A phenylalanine sits on a loop of our target, an SCP domain-containing protein from Myxococcota, beside a short strand and near two histidines. What should a small binder offer such a surface? The structures we will discuss are models, so every effect on binding is a prediction, not a measurement.

Here is the target: MKTMRWWFVAVLLGTAACGDADAGMDGCSDPELEVCQVFALVNEERAAAGLPAYTWNRELGISAQLHADDMVDQSYFSHTSLDGRTFDQRMRDAGYDGGPRGENIALGQRSAEQVMGDWMDSDGHRRNILSSNSNEIGVGFLDNRWVQNFGFADRSGE

And here is our starting minibinder: QGFVITIDEEEEKKFKKRFLEFAEKNGSPKSLKEEYEKLEKKDPDSKEAKLFLIYLEHYEKLKNK

Backbone model:
């Protein structure tokens, strides 16, 4: 049995150029941020399944973080915001220009490892993480709310 | 072990439908609270009990707006 996912791995691209950027930065490489830890663990799971890595998308990160913030600030837990918006509307409102594909949420987990384990143990959540129909992700975290937003965009030509 | 839960979109859709049907048939905030207390007494750590509490609190915010 192999040791482990703990062994990585700095994403080198953009680290110097993105030093001043928030968690929505290219590659989300700060090991101290919970959202970056989740992003890394997602791509570990995808690599283990033989899938291409998800790319971090800034607007998906904004969408996910704002939903986590709102769920904390207004004390609720749902895929539907209290104002009636679904994840696809939140992603569009954050400026995402790809196709919305899914959302995972969690409440109460105290680490990226715990929330990833719980999501991977759930068929619906695991399908979003291991999807062949998505290529972009953003992650949000505040207090005890965790959010992943998944999308697809063809960026070939960028 | 603290209150820990995940819910995917399809799980939430199904639970929301069941919850709203229960609320329509049983009608009152008191009946909803009594149902939560029953679920909690049976198993407070069950996903069903946790979701019922979340939806009861969510429902009350929507009803009181």
């Amino acid at each position: 049995m192999k040791t482990m996912r703990w062994w990585f791995v700095a994403v080198l691209l953009g680290t110097a150029a993105c030093g001043d950027a928030d968690a929505g930065m290219d590659g989300c490489s700060d090991p101290e941020l919970e959202v970056c830890q989740v992003f890394a663990l997602v791509n570990e799971e995808r690599a283990a399944a033989g899938l291409p890595a998800y790319t971090w998308n800034r607007e998906l990160g904004i969408s996910a973080q704002l939903h986590a913030d709102d769920m904390v600030d207004q004390s609720y837990f749902s895929h539907t915001s209290l104002d009636g918006r679904t994840f696809d509307q939140r992603m569009r409102d954050a400026g995402y220009d790809g196709g919305p594909r899914g959302e995972n949420i969690a409440l109460g987990q105290r680490s990226a490892e715990q929330v990833m384990g719980d999501w991977m143990d759930s068929d619906g959540h695991r399908r979003n993480i291991l999807s062949s129909n998505s290529n972009e992700i953003g992650v949000g975290f505040l207090d005890n709310r965790w959010v992943q937003n998944f999308g697809f965009a063809d960026r070939s030509g960028e | 072990q603290g209150f820990v839960i995940t819910i995917d979109e399809e799980e939430e859709k199904k639970f929301k439908k069941r919850f709203l049907e229960f609320a329509e048939k049983n009608g009152s905030p008191k009946s909803l609270k009594e149902e939560y207390e029953k679920l909690e007494k049976k198993d407070p750590d069950s996903k069903e009990a946790k979701l019922f509490l979340i939806y009861l609190e969510h429902y009350e915010k929507l009803k009181n707006k």

The binder has 65 residues, and every higher number we meet belongs to the target. The binder's strand, residues 5 to 7, runs along target I105 to L107. Its first helix meets S78 and H79, and its third covers the loop from Q74 to that phenylalanine, F77. Each variant is built on the current lead and compared with it, and its mutations carry forward only if it takes over.

## Variant 1: two glutamates

We begin with E11I and E12Q, and the design is predicted to bind far worse. No reliable pose emerges. Binder E11 only grazes target H125, but E12 hydrogen-bonds to S78 and the backbone of H79. Replacing its carboxylate with an amide may weaken that anchor.

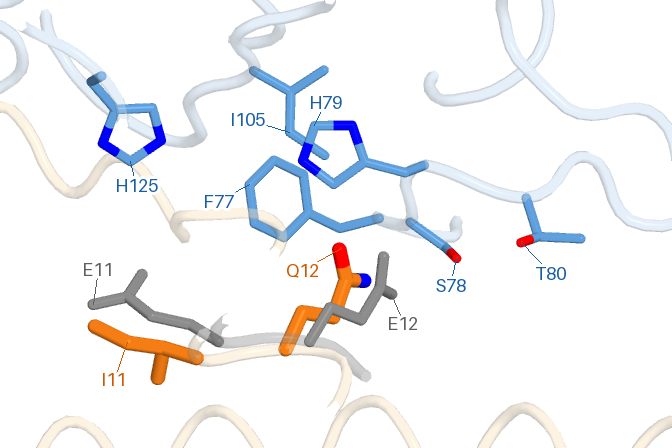
E12Q and E11I overlaid on the earlier pose near S78, H79 and H125, with old side chains gray, new ones orange and target residues blue. Only one of the repeated predictions is pictured each time, with dashes for its possible hydrogen bonds; the text follows the consensus of the predictions, so the two can differ.

## Variant 2: positions 11 and 54

With E11A and I54M, the modelled interface deteriorates sharply, leaving no dependable placement. Binder I54 ordinarily rests against target F77. A flexible methionine may fit that ring less well, although E11 changes too.

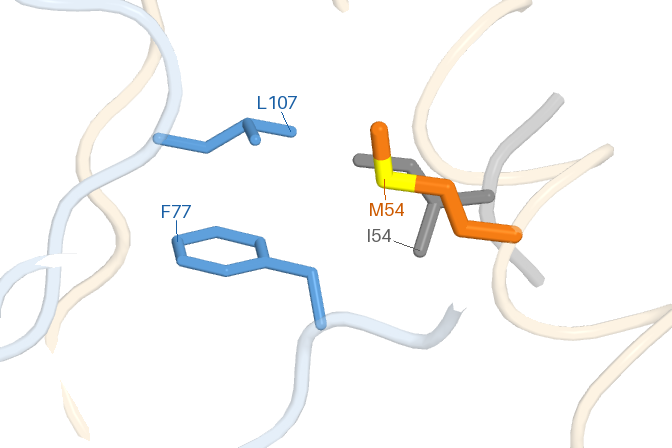
I54M beside target F77 and L107.

## Variant 3: two isoleucines

I7V with I54K is also predicted to bind far worse, and the model cannot settle on a complex. Both isoleucines contact target F77 in the lead. Valine trims one of them, while lysine brings a charge to a hydrophobic contact.

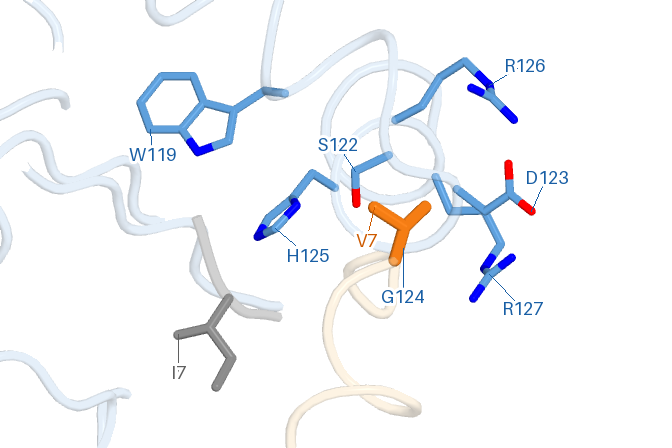
I7V overlaid on the earlier pose, with target W119, G124 and H125.

## Variant 4: positions 4 and 7

Now take V4T with I7V. The modelled interface improves, and this becomes the current lead. Binder T4 still lies against G108 and Q109, where a hydroxyl plausibly suits the polar surroundings. V7 keeps the contacts with F77 and I105 and the backbone hydrogen bonds to H79 and H125. New bonds link binder E9 to H79 and H58 to S75. Since valine is tolerated here, I54K is the likelier culprit in the previous variant.

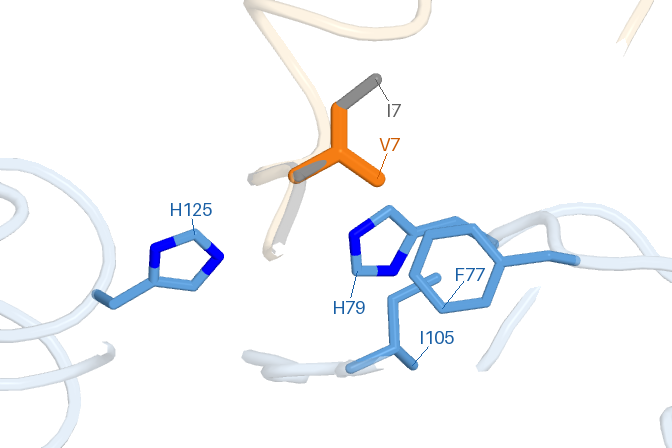
I7V among target F77, H79, I105 and H125.

## Variant 5: positions 3, 6 and 61

F3Y, T6S and K61L give a design predicted to bind worse. Y3 gains contact with target L107, but serine, lacking threonine's methyl group, keeps A106 and loses D118 and W119. Leucine gives up K61's hydrogen bond to the Q74 backbone, and the H58 bond also goes. Those losses probably outweigh the gain.

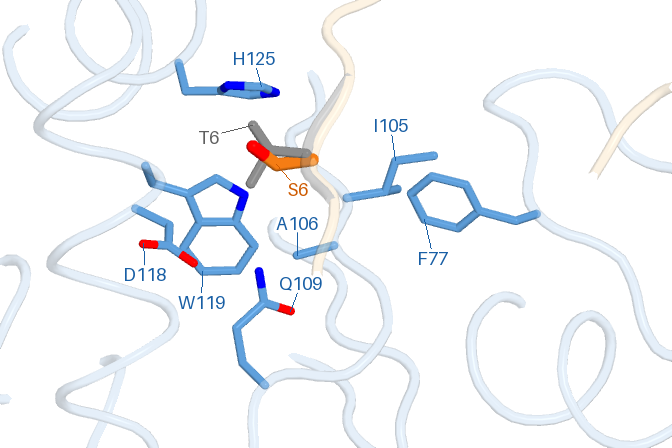
T6S near target A106, D118 and W119.

## Variant 6: positions 1, 3 and 8

The modelled interface deteriorates with Q1K, F3H and D8E. Positions 1 and 3 hardly engage the target before or after. The longer E8 bonds to S122 and the G124 backbone, but its own backbone bond to H125 disappears, as do bonds from binder E9 and K61. New hydrogen bonds can evidently accompany a poorer overall fit.

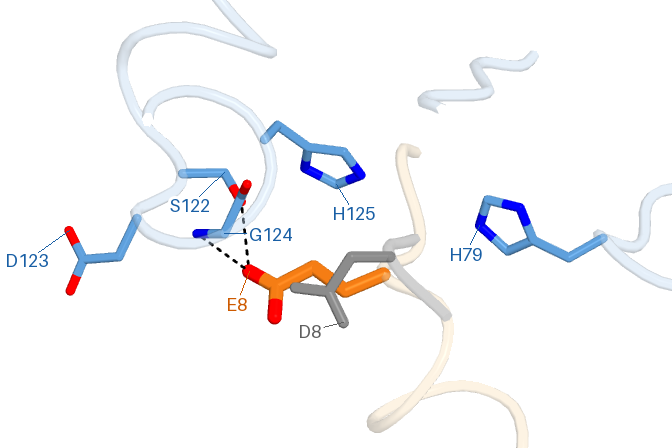
D8E near target S122, G124 and H125.

## Variant 7: the end of the strand

Next come V7H and D8L, and predicted binding falls steeply. There is no trustworthy pose to inspect. A bulky, polar histidine may not fit where V7 meets target F77 and I105, and both mutated residues normally make backbone bonds to H125.

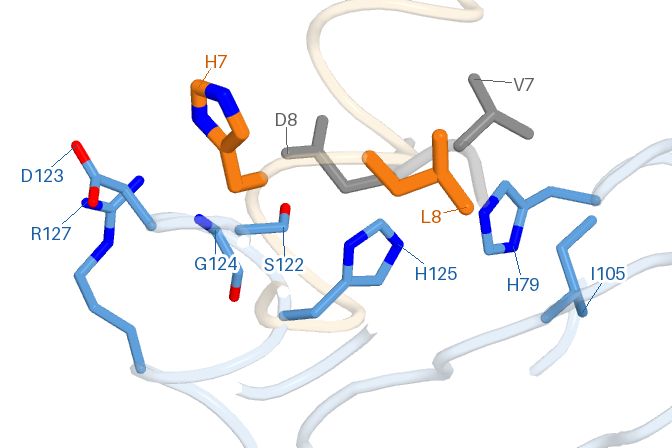
V7H and D8L overlaid on the earlier pose near target H79, I105 and H125.

## Variant 8: positions 6, 8, 9 and 58

T6V, D8T, E9P and H58S together are predicted to bind better, so all four carry forward. V6 retains A106, D118 and W119 and adds H125; exchanging a hydroxyl for a methyl plausibly suits those aromatic neighbours. T8 lies against G124 and H125, and P9 against H79, where proline may steady the start of the helix. The small S58 only brushes S75. Several hydrogen bonds vanish, and we cannot credit any single mutation.

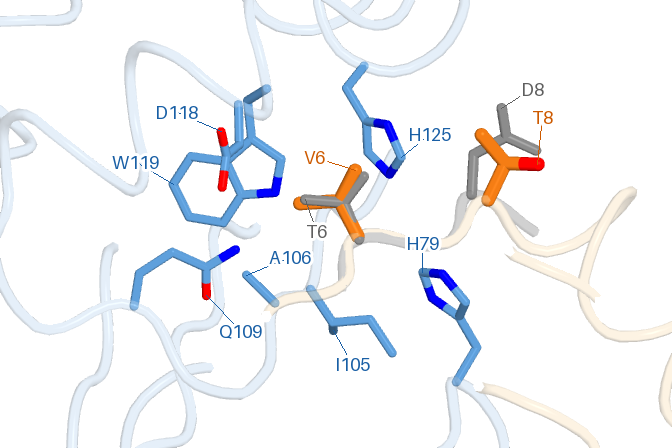
T6V and D8T near target A106, D118, W119 and H125.

## Variant 9: strand and first helix

With I5S, V6A, E11Q and E12N, the design is predicted to bind far worse and finds no convincing position. Shrinking residues 5 and 6 removes hydrophobic bulk that faced target F77, L107 and W119. Asparagine may also be too short to replace E12 at S78 and H79.

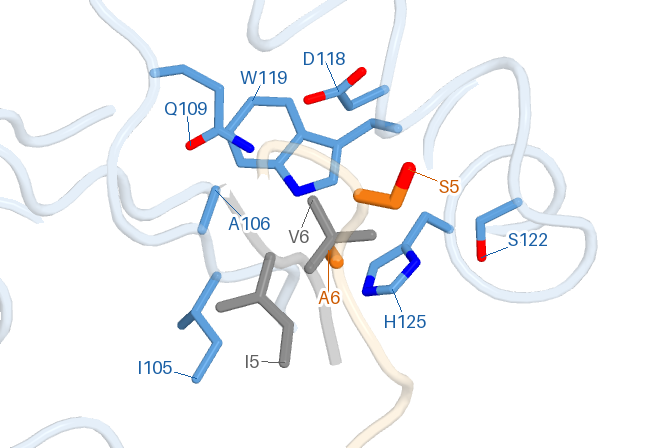
V6A and I5S overlaid on the earlier pose near target I105, A106 and W119.

## Variant 10: positions 8, 9 and 12

T8G, P9E and E12M make the modelled interface deteriorate markedly. This time we have a pose. Glycine loses most of the contact with target G124 and H125, while E9 still meets H79. Methionine lies against F77 and S78 but makes neither of E12's hydrogen bonds, suggesting that hydrophobic contact is a poor substitute here.

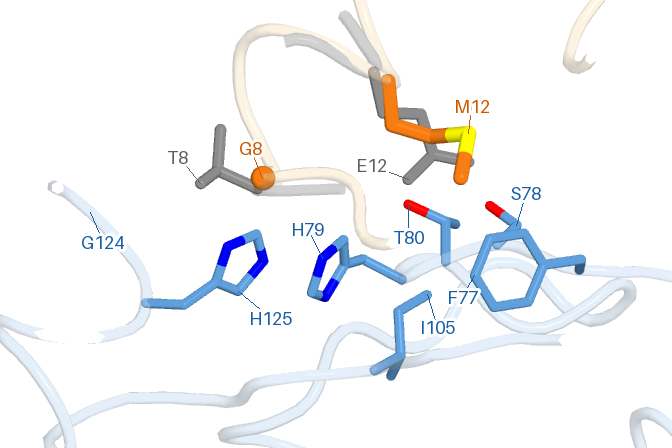
E12M and T8G near target F77, S78, H79 and H125.

## Variant 11: positions 5, 7, 8 and 12

Combine I5M, V7I, T8I and E12H, and predicted binding is much worse. The binder cannot be placed with confidence. Histidine removes the carboxylate facing target S78 and H79, but three changes along and beside the strand obscure the cause.

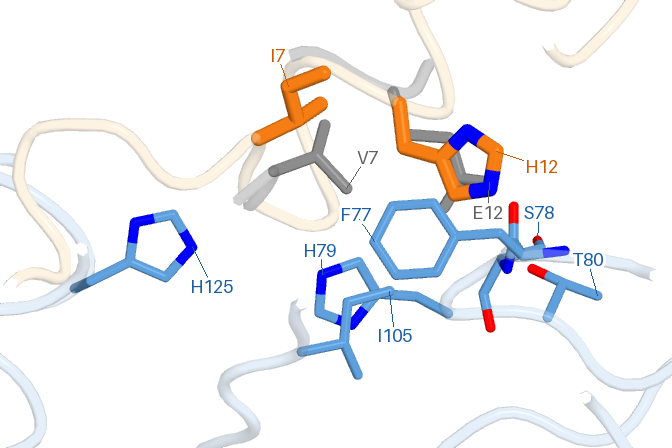
E12H and V7I overlaid on the earlier pose near target F77, S78, H79 and I105.

## Variant 12: positions 3, 7, 8 and 61

F3Y, V7N, T8V and K61R are likewise predicted to bind far worse, with no reliable complex. One suspect is asparagine, which puts a polar amide where V7 meets target F77 and I105. Arginine may also disturb the lead's bond between K61 and S75.

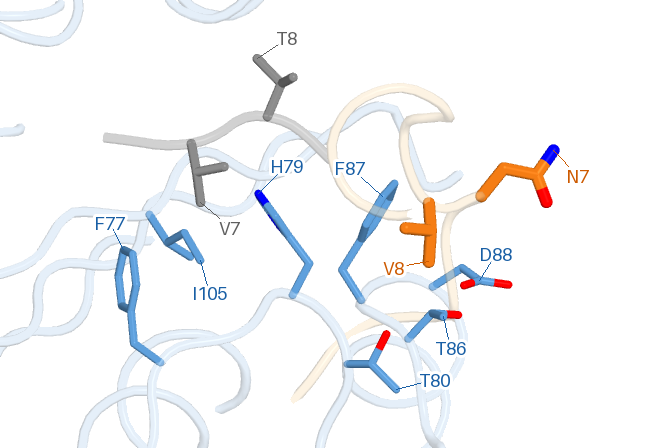
V7N and T8V overlaid on the earlier pose near target F77, H79 and I105.

## Variant 13: positions 4, 16, 55 and 61

The modelled interface deteriorates greatly under T4V, K16R, Y55K and K61Q. V4 touches target G108 and Q109 just as threonine does, and neither R16 nor K55 holds a contact. Q61 loses the hydrogen bond to S75. These modest changes do not explain so large a drop.

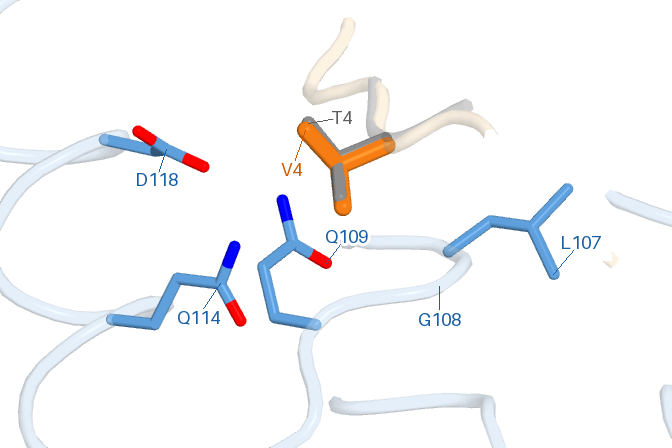
T4V beside target G108 and Q109.

## Variant 14: positions 12 and 61

For E12K with K61P, the prediction is far worse binding and no settled pose. Lysine reverses the charge facing target S78 and H79 and cannot accept hydrogen bonds. Proline removes the side chain that bonds to S75 and may distort the third helix.

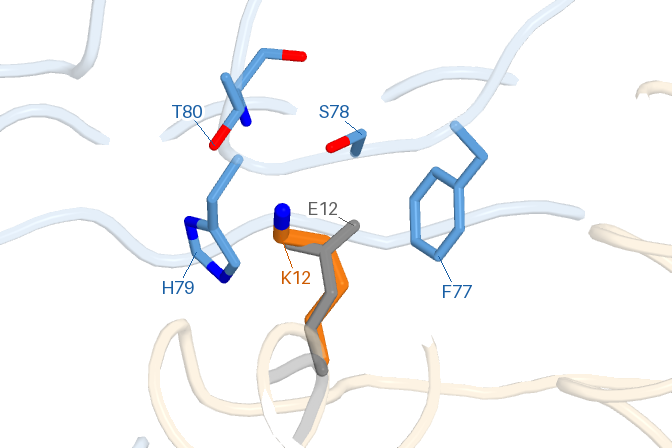
E12K overlaid on the earlier pose near target S78 and H79.

## Variant 15: positions 5 and 61

I5V and K61F leave predicted binding essentially unchanged, so the current lead stays. V5 preserves the contacts with F77 and L107, including the backbone pairing. F61 trades the S75 hydrogen bond for a ring laid against Q74 and S75. Binder L51 now reaches F77, and L62 reaches L82, without a net gain.

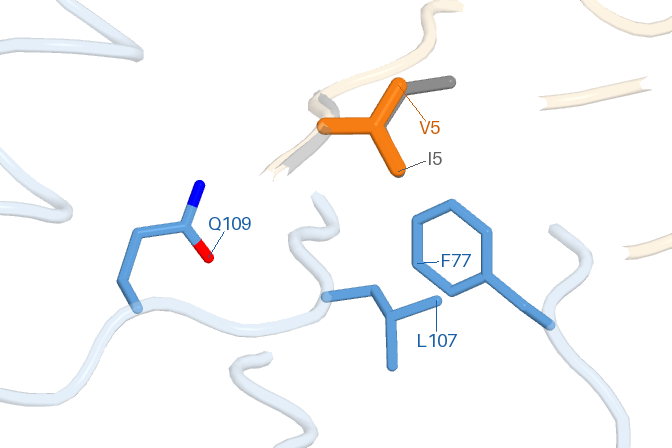
I5V near target F77 and L107.

## Variant 16: positions 12 and 55

E12T with Y55F is predicted to bind much worse. Threonine still touches target S78 but loses both hydrogen bonds, probably for lack of reach. Binder T8 also leaves G124 and H125. F55 merely skims F77, and a new bond from S58 to S75 does not appear to compensate.

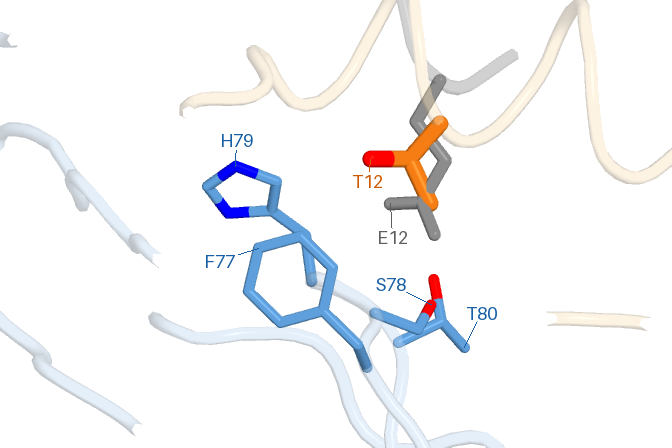
E12T beside target S78 and H79.

## Variant 17: positions 5, 61 and 62

We return to I5V and K61F, adding L62Q. The modelled interface improves, and all three enter the current lead. V5 keeps F77 and its backbone pairing with L107, while F61 again covers Q74 and S75. The former L62 has no lasting contact in the old lead; Q62 hydrogen-bonds to the Q74 backbone. Binder K16 also bonds to S78, and L51 meets F77. Only L62Q separates this from variant 15, so it earns the credit in this background, probably through its amide.

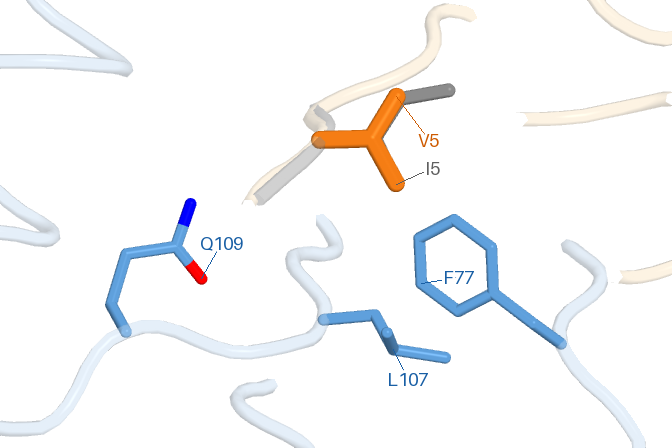
I5V with target F77, L107 and Q109.

## Variant 18: positions 7, 9, 55 and 65

With V7I, P9A, Y55F and K65A, predicted binding drops substantially. I7 keeps valine's contacts, A9 gains a backbone bond to H79, and F55 stays clear of the target. Alanine removes K65's bond to Q74, while binder K16 loses S78 and L51 loses F77. These scattered losses may add up.

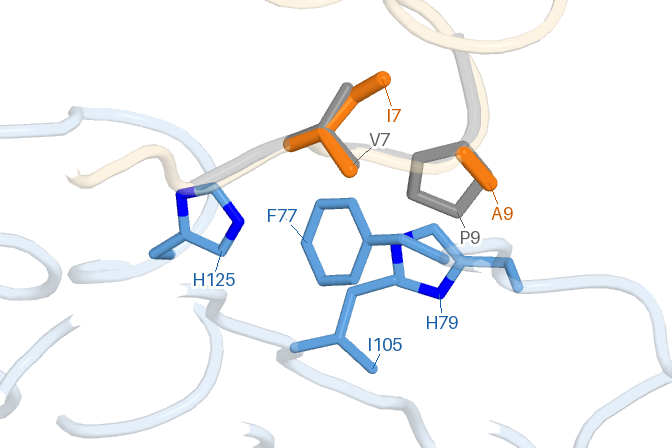
V7I and P9A near target F77, H79, I105 and H125.

## Variant 19: positions 4 and 51

T4V and L51I produce a design predicted to bind far worse. Both residues keep their partners, G108 and Q109 for V4 and F77 for I51. Elsewhere, binder V6 loses D118 and K16 loses its bond to S78. A subtle shift is possible, but the contacts explain little.

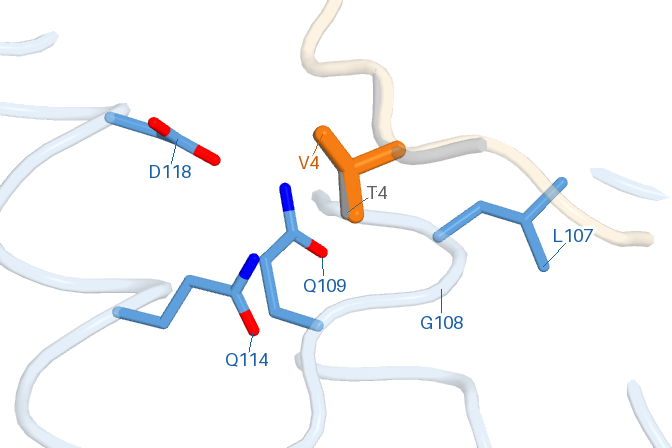
T4V near target L107, G108 and Q109.

## What this target wants

The best design is variant 17, carrying V4T, I5V, T6V, I7V, D8T, E9P, H58S, K61F and L62Q. Its interface is confidently modelled, and it is predicted to bind far better than the start.

Its sequence is: QGFTVVVTPEEEKKFKKRFLEFAEKNGSPKSLKEEYEKLEKKDPDSKEAKLFLIYLESYEFQKNK

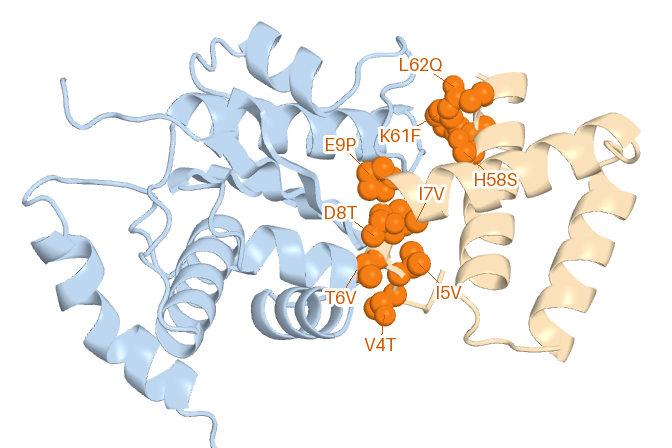
The final complex, with the target pale blue, the binder pale orange and side chains that differ from the start as orange spheres.

The predictions favor a binder strand of compact, branched hydrophobic residues at 5 to 7, pairing with target L107 and covering F77, I105 and W119. Binder L51 and I54 complete the cover of F77. Around this core they favor polar partners: threonine at 4 beside Q109, glutamate at 12 for S78 and H79, and glutamine at 62 for the Q74 backbone, supported by K16 and K65. Position 61 accommodates lysine or phenylalanine.

They disfavor polar or charged side chains facing F77, shrinking position 6, and returning position 4 to valine. Every variant that replaces E12 is predicted to bind far worse. Those mutations always come with others, so these are patterns rather than isolated effects, but they point to keeping the hydrophobic centre snug and its polar anchors intact.